# Design review: a minibinder against a DUF302 protein

The site on this DUF302 domain-containing protein from Thermococcaceae mixes nonpolar side chains with charged and polar ones. A binder has to cover the greasy surface without crowding it, while compensating any polar group that it takes away from water.

Target sequence: MHKYVKQVSLDFEEAERKFKDAIEKVGLKVVGEVMPSKKVKMKLNIDVPPYKILFICHPKYVYELMKMNKDIGALVPCHAFIYSDGEKACCIGVELPTKTLSFAGEEVVEYIKTAEEQLKQAVDMVAS

Starting minibinder, 88 residues: SDPLLRRARRLLREARGLRVSDPADRRALRRSRRRLEREIEAYDRALREYAAGEADEEDRLEAQAYFYGAIKEFASLTYEVKAREAAQ

Co-folded model of the target and the binder:
């Protein structure tokens, strides 16, 4: 599995707020976001359920990964997502960097295990 | 040239020489390759549209996010298949 996903009984705005807060509490940062569902509404005038992608990183982890291999820096940050699945139902999830960056070698994978546990913890804090 | 596009194209080239004995691995690689090829085209288009002022930064970042996912999926799958082949 390249991702870790949980359902929560929250509306989209509350799920987003709690997830962003949990990400910060585990020591990570949201450094950017895009909202594909908003673009669909704007460009096609079609209503689709809310869907947001978050870019997550910590400058220290990026710095250490770039020291190992400068090309790996182009493949960070890690991605998280939030999407609505009903009025009071959302899914929240994160990519698992030990799976998605495994091609970069065992040294990189061992280094990012802690970051992966932090990502899972952030999801679990909201889904618990 | 864009470093993500260079990396994706290199991954596709290197994968063409990969020995794949397991039919399930062959099917997974085919699906992932097709996804990556589609995301290369989409990201390349987004870069051109951004440079031309026809798309904004959010459009570019959105295409990049999907492209990142396809790169990471394909790269990790080929790495795992290569490891399985070496263990035989």

All structures and outcomes here come from comparing computed predictions, and none is measured. Each design adds binder mutations to the incumbent, the best design so far.

## L61R+K72N

Predicted affinity for the L61R+K72N variant goes down, and the start remains the incumbent. On binder helix 3, a nonpolar side chain becomes charged and a lysine becomes a shorter, neutral amide. Neither design is placed reliably on the target, so contacts cannot explain the drop.

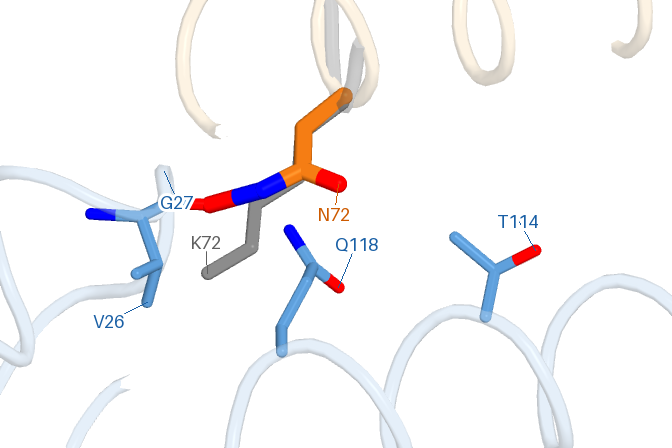
K72N, with the old binder laid onto the new pose: old side chain gray, new one orange, and target V26, G27, T114 and Q118 blue. Each close-up shows one of several predicted models, with close polar atoms joined by dashes; the text follows the consensus of the predictions, so the two can differ.

## E62R+Y66I

The modelled affinity conferred by E62R+Y66I trails that of the incumbent. The pair reverses a charge and removes an aromatic ring on helix 3. The binding mode stays uncertain, and neither mutation can be singled out.

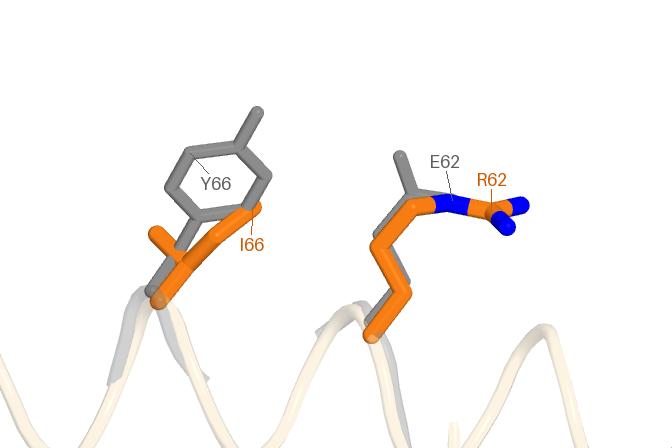
E62R+Y66I, with the old binder laid onto the new pose and no target residue near enough to draw.

## Y68T+I71Y

The Y68T+I71Y variant is predicted to bind far better. The binder now settles into a well-defined position, with T68 against target L75 and Y71 against target L75 and F103. A smaller residue at 68 may let helix 3 approach while the new ring covers nonpolar surface, though their contributions cannot be separated. Both mutations are carried forward.

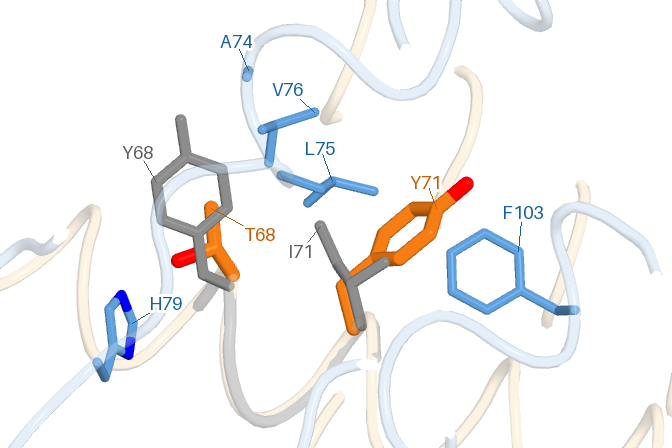
Y68T+I71Y with target A74, L75, V76, H79 and F103.

## E58D+A65M

Computed affinity for E58D+A65M falls sharply. In the incumbent, binder E58 lies against target V34 and K39 and hydrogen-bonds to the backbone of target M35, while binder A65 meets target F55. The variant has no dependable placement. Aspartate may fall short of the backbone, methionine may crowd the ring, or both.

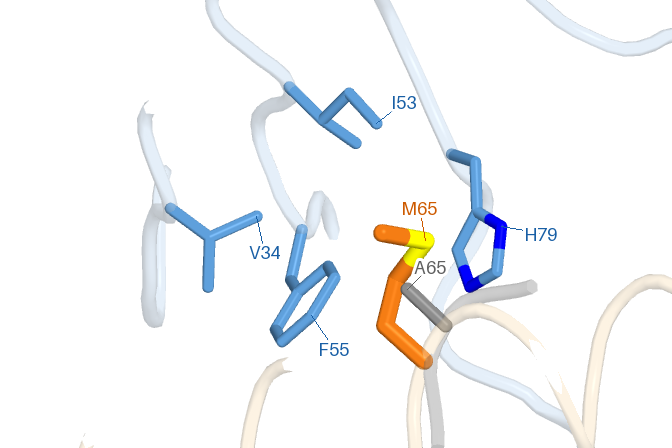
A65M with target V34, I53, F55 and H79.

## A75Q

The expected affinity with A75Q lags far behind the incumbent's. Binder A75, on helix 3, rests against target F103, and with glutamine the complex becomes uncertain. A longer side chain probably has too little room there.

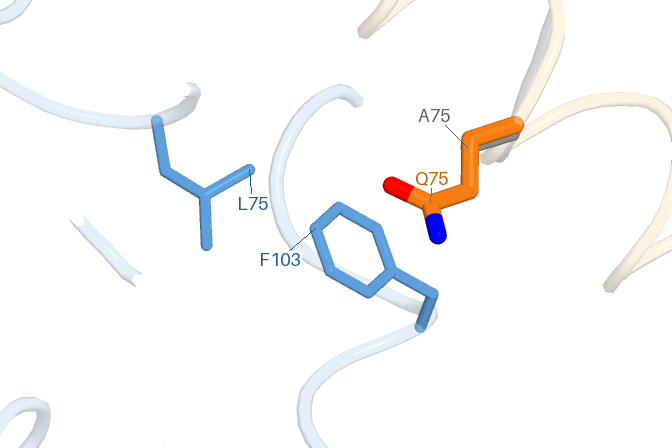
A75Q with target L75 and F103.

## Q64W

For the Q64W variant, the modelled interface binds better. Binder Q64 has no consistent partner, whereas tryptophan reaches from helix 3 to target F55 and P77. Its broad ring plausibly suits these nonpolar residues better than an amide does. Q64W joins the incumbent.

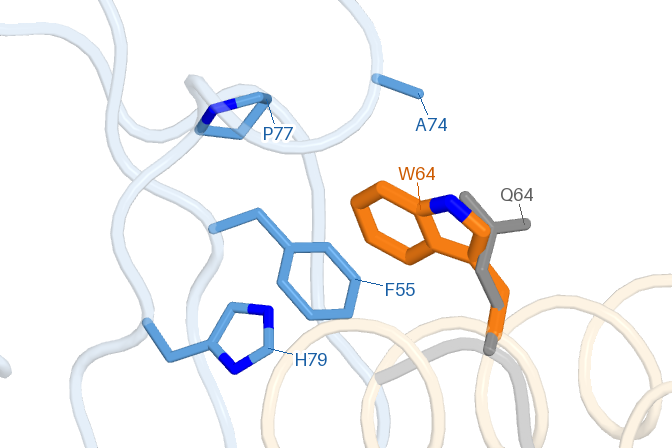
Q64W with target F55, A74, P77 and H79.

## E73D

Predicted affinity for E73D stays about the same, and the mutation is not kept. Binder E73, on helix 3, contacts target M1, while the shorter aspartate only grazes target H2. This contact with the target's N-terminus seems to contribute little.

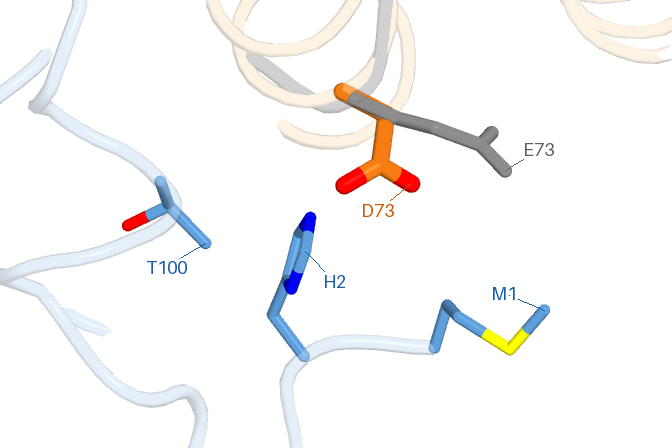
E73D with target M1, H2 and T100.

## A75Y

The computed affinity conferred by A75Y is far below the incumbent's. Tyrosine still meets target F103, and binder S76 gains a hydrogen bond to the backbone of target K99, but binder Y71 loses touch with target F103. The added bulk may shift the helix at a cost the new bond cannot repay.

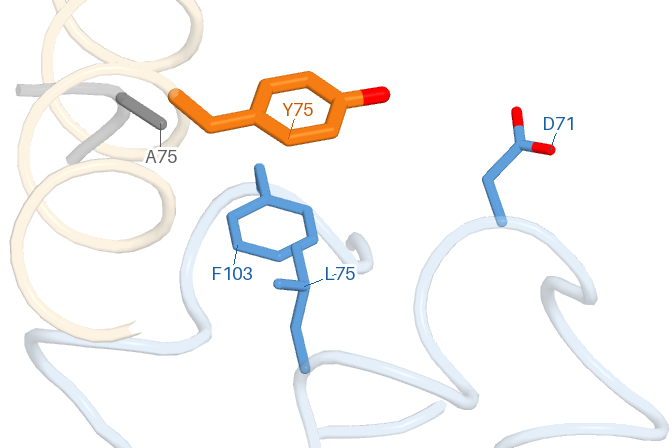
A75Y with target D71, L75 and F103.

## R7L+A75Y

With R7L+A75Y, the interface is predicted to bind far worse. In the incumbent, R7 on binder helix 1 contacts target D71, and binder A75 contacts target F103. The variant cannot be positioned with confidence. A75Y causes a large loss alone, so the effect of R7L is unresolved.

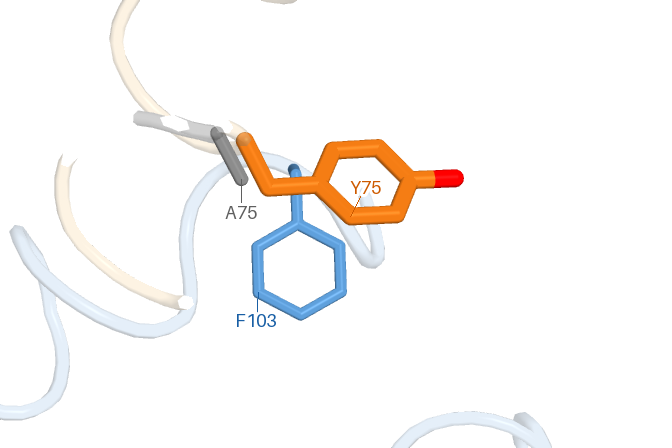
A75Y in the double mutant, with target F103.

## R35W

Modelled affinity for R35W goes down. Binder R35, on helix 2, makes no lasting contact with the target. Tryptophan reaches target M1, but binder Y71 loses its contact with target F103. The new peripheral contact may come at the expense of how helix 3 sits.

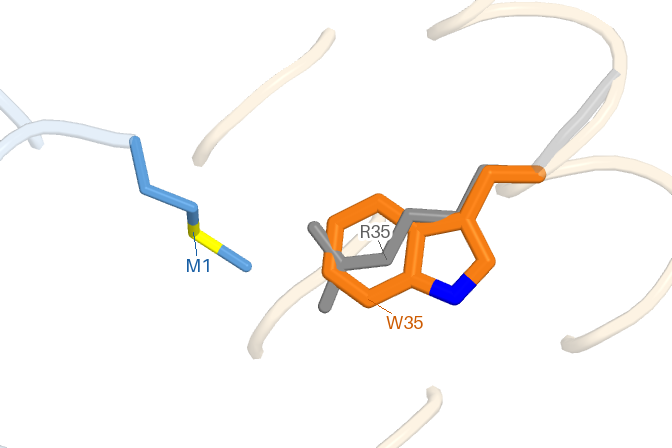
R35W with target M1.

## S76D

The predicted affinity with S76D trails the incumbent's by a wide margin. Binder S76, on helix 3, sits against target T100, and the aspartate variant has no reliable binding mode. A likely reason is that a larger, charged group is costly to strip of water in so close a contact.

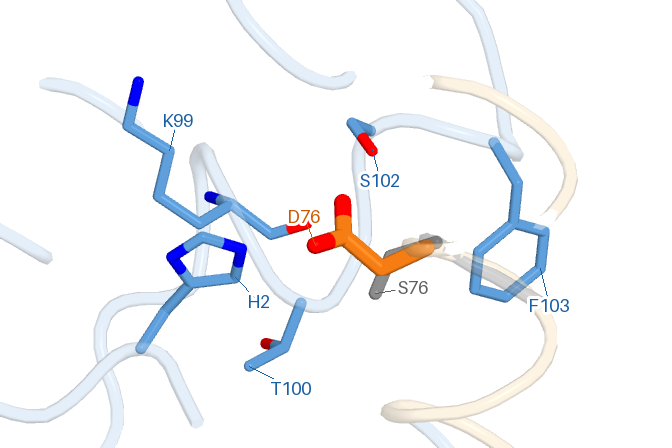
S76D laid onto the earlier design's pose, with target H2, K99, T100, S102 and F103.

## Y79M

The Y79M variant is expected to bind worse. Binder Y79, late in helix 3, covers target S102 and F103, while methionine keeps only the latter. A flat ring appears to cover this patch better than a flexible chain.

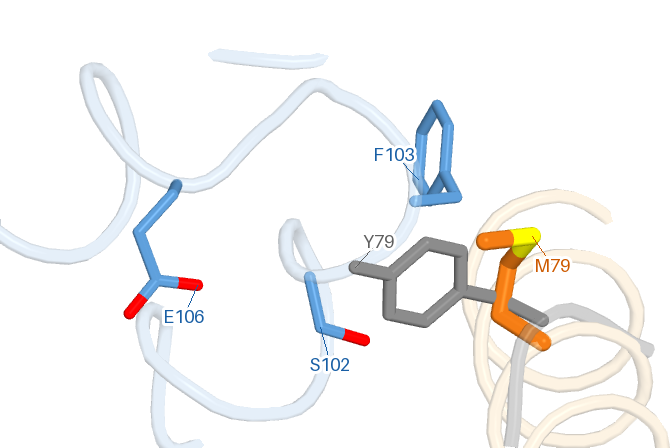
Y79M with target S102, F103 and E106.

## R7V

Computed affinity for R7V drops. Binder R7 extends from helix 1 to target D71, whereas valine finds no stable partner. Arginine's length and positive charge probably both suit this acidic neighbor, although no salt bridge is modelled.

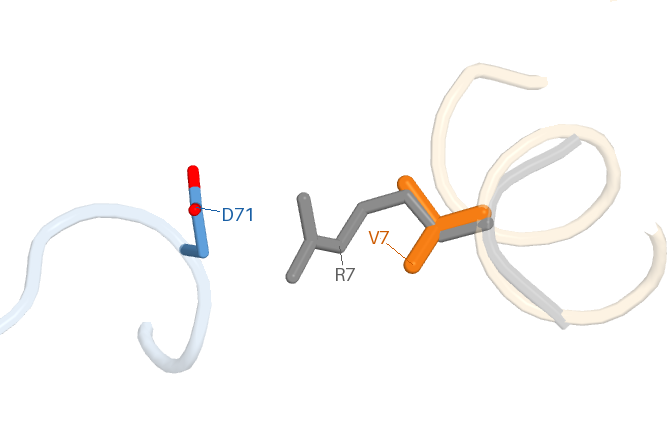
R7V with target D71.

## A75L

The modelled affinity conferred by A75L falls far short of the incumbent's. Alanine's fit against target F103 gives way to an uncertain complex. Polar, aromatic and aliphatic replacements all fare badly at binder position 75, which points to size as the limit.

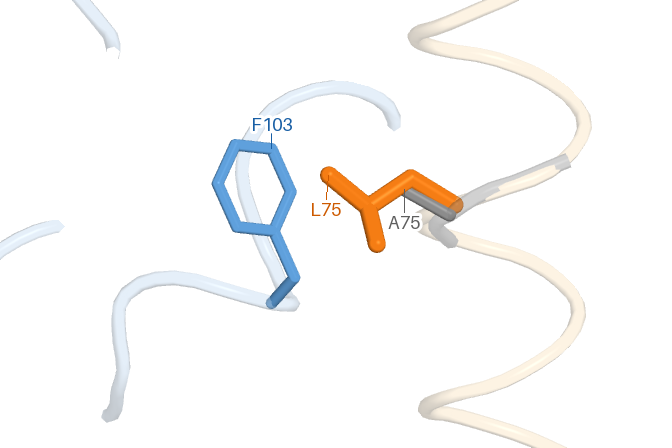
A75L with target F103.

## E62I

For E62I, the interface is predicted to bind better. Binder E62, on helix 3, contacts target V34 and P36. Isoleucine keeps both and adds target K39, which binder D59 now also lies against. A branched hydrocarbon probably matches valine, proline and the lysine's carbon chain better than a carboxylate does. E62I is carried forward.

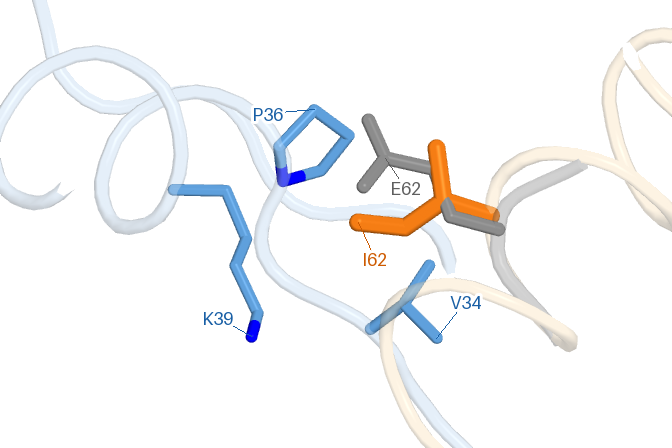
E62I with target V34, P36 and K39.

## W64M

Expected affinity for W64M is essentially unchanged, so the incumbent keeps tryptophan. Binder W64 contacts target F55, while methionine has no persistent contact, and binder T68 loses its hydrogen bond to target H79. The contacts do not explain the tie. Given the gain from Q64W, nonpolar character may matter more here than the ring itself.

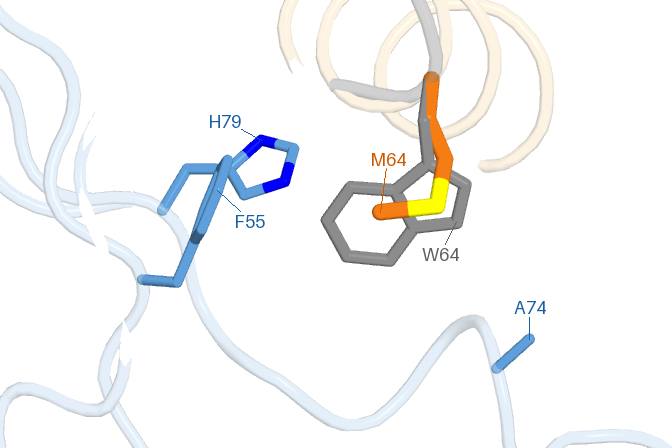
W64M with target F55, A74 and H79.

## K72H

The predicted affinity with K72H is far lower than the incumbent's. Binder K72, on helix 3, hydrogen-bonds to the backbone of target L75 and P77, forms a salt bridge with target E95, and runs alongside target L75, T100 and L101. With histidine, the binder's placement becomes doubtful. A shorter, mostly neutral ring presumably cannot reproduce that network.

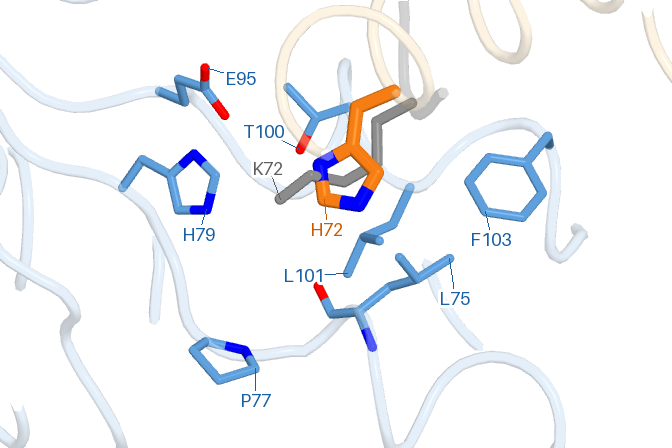
K72H with target L75, P77, H79, E95, T100, L101 and F103.

## E62I+Q64W+Y68T+I71Y

The best design overall carries E62I+Q64W+Y68T+I71Y. It has a confidently modelled interface and is predicted to bind far better than the start.

Final sequence: SDPLLRRARRLLREARGLRVSDPADRRALRRSRRRLEREIEAYDRALREYAAGEADEEDRLIAWAYFTGAYKEFASLTYEVKAREAAQ

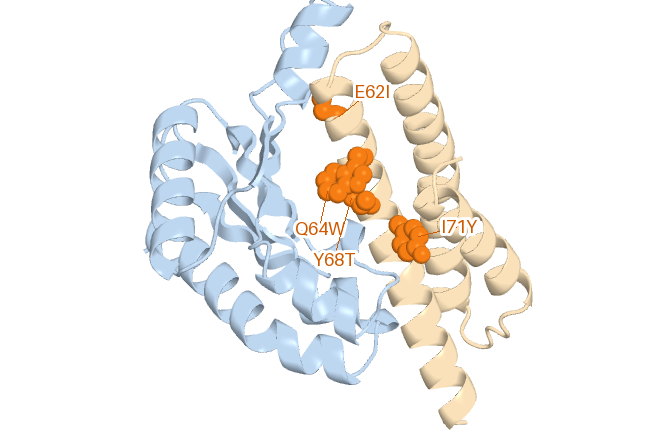
The final complex, with the target pale blue, the binder pale orange and side chains that differ from the start as orange spheres.

## What this target wants

The predictions favor an interface carried by binder helix 3, with support from helix 1, where L4 meets target L75 and R7 meets target D71. In the middle, they favor binder T68 and Y71 as a pair against target L75, and lysine at 72 to reach target E95 and the nearby backbone.

Toward the start of helix 3, nonpolar side chains are preferred: isoleucine at 62 against target V34 and P36, and tryptophan or methionine at 64. Binder D56 and D59 form salt bridges with target K39, and D59 also with target K43, though neither aspartate is tested by mutation. Binder E58 and A65 are best retained, since changing them together is costly. Toward the other end, the predictions favor alanine at 75 and tyrosine at 79 against target F103, with serine at 76 against target T100.

They most strongly disfavor bulk at binder position 75, aspartate at 76 and histidine at 72. Valine at 7, tryptophan at 35 and methionine at 79 also lower predicted affinity.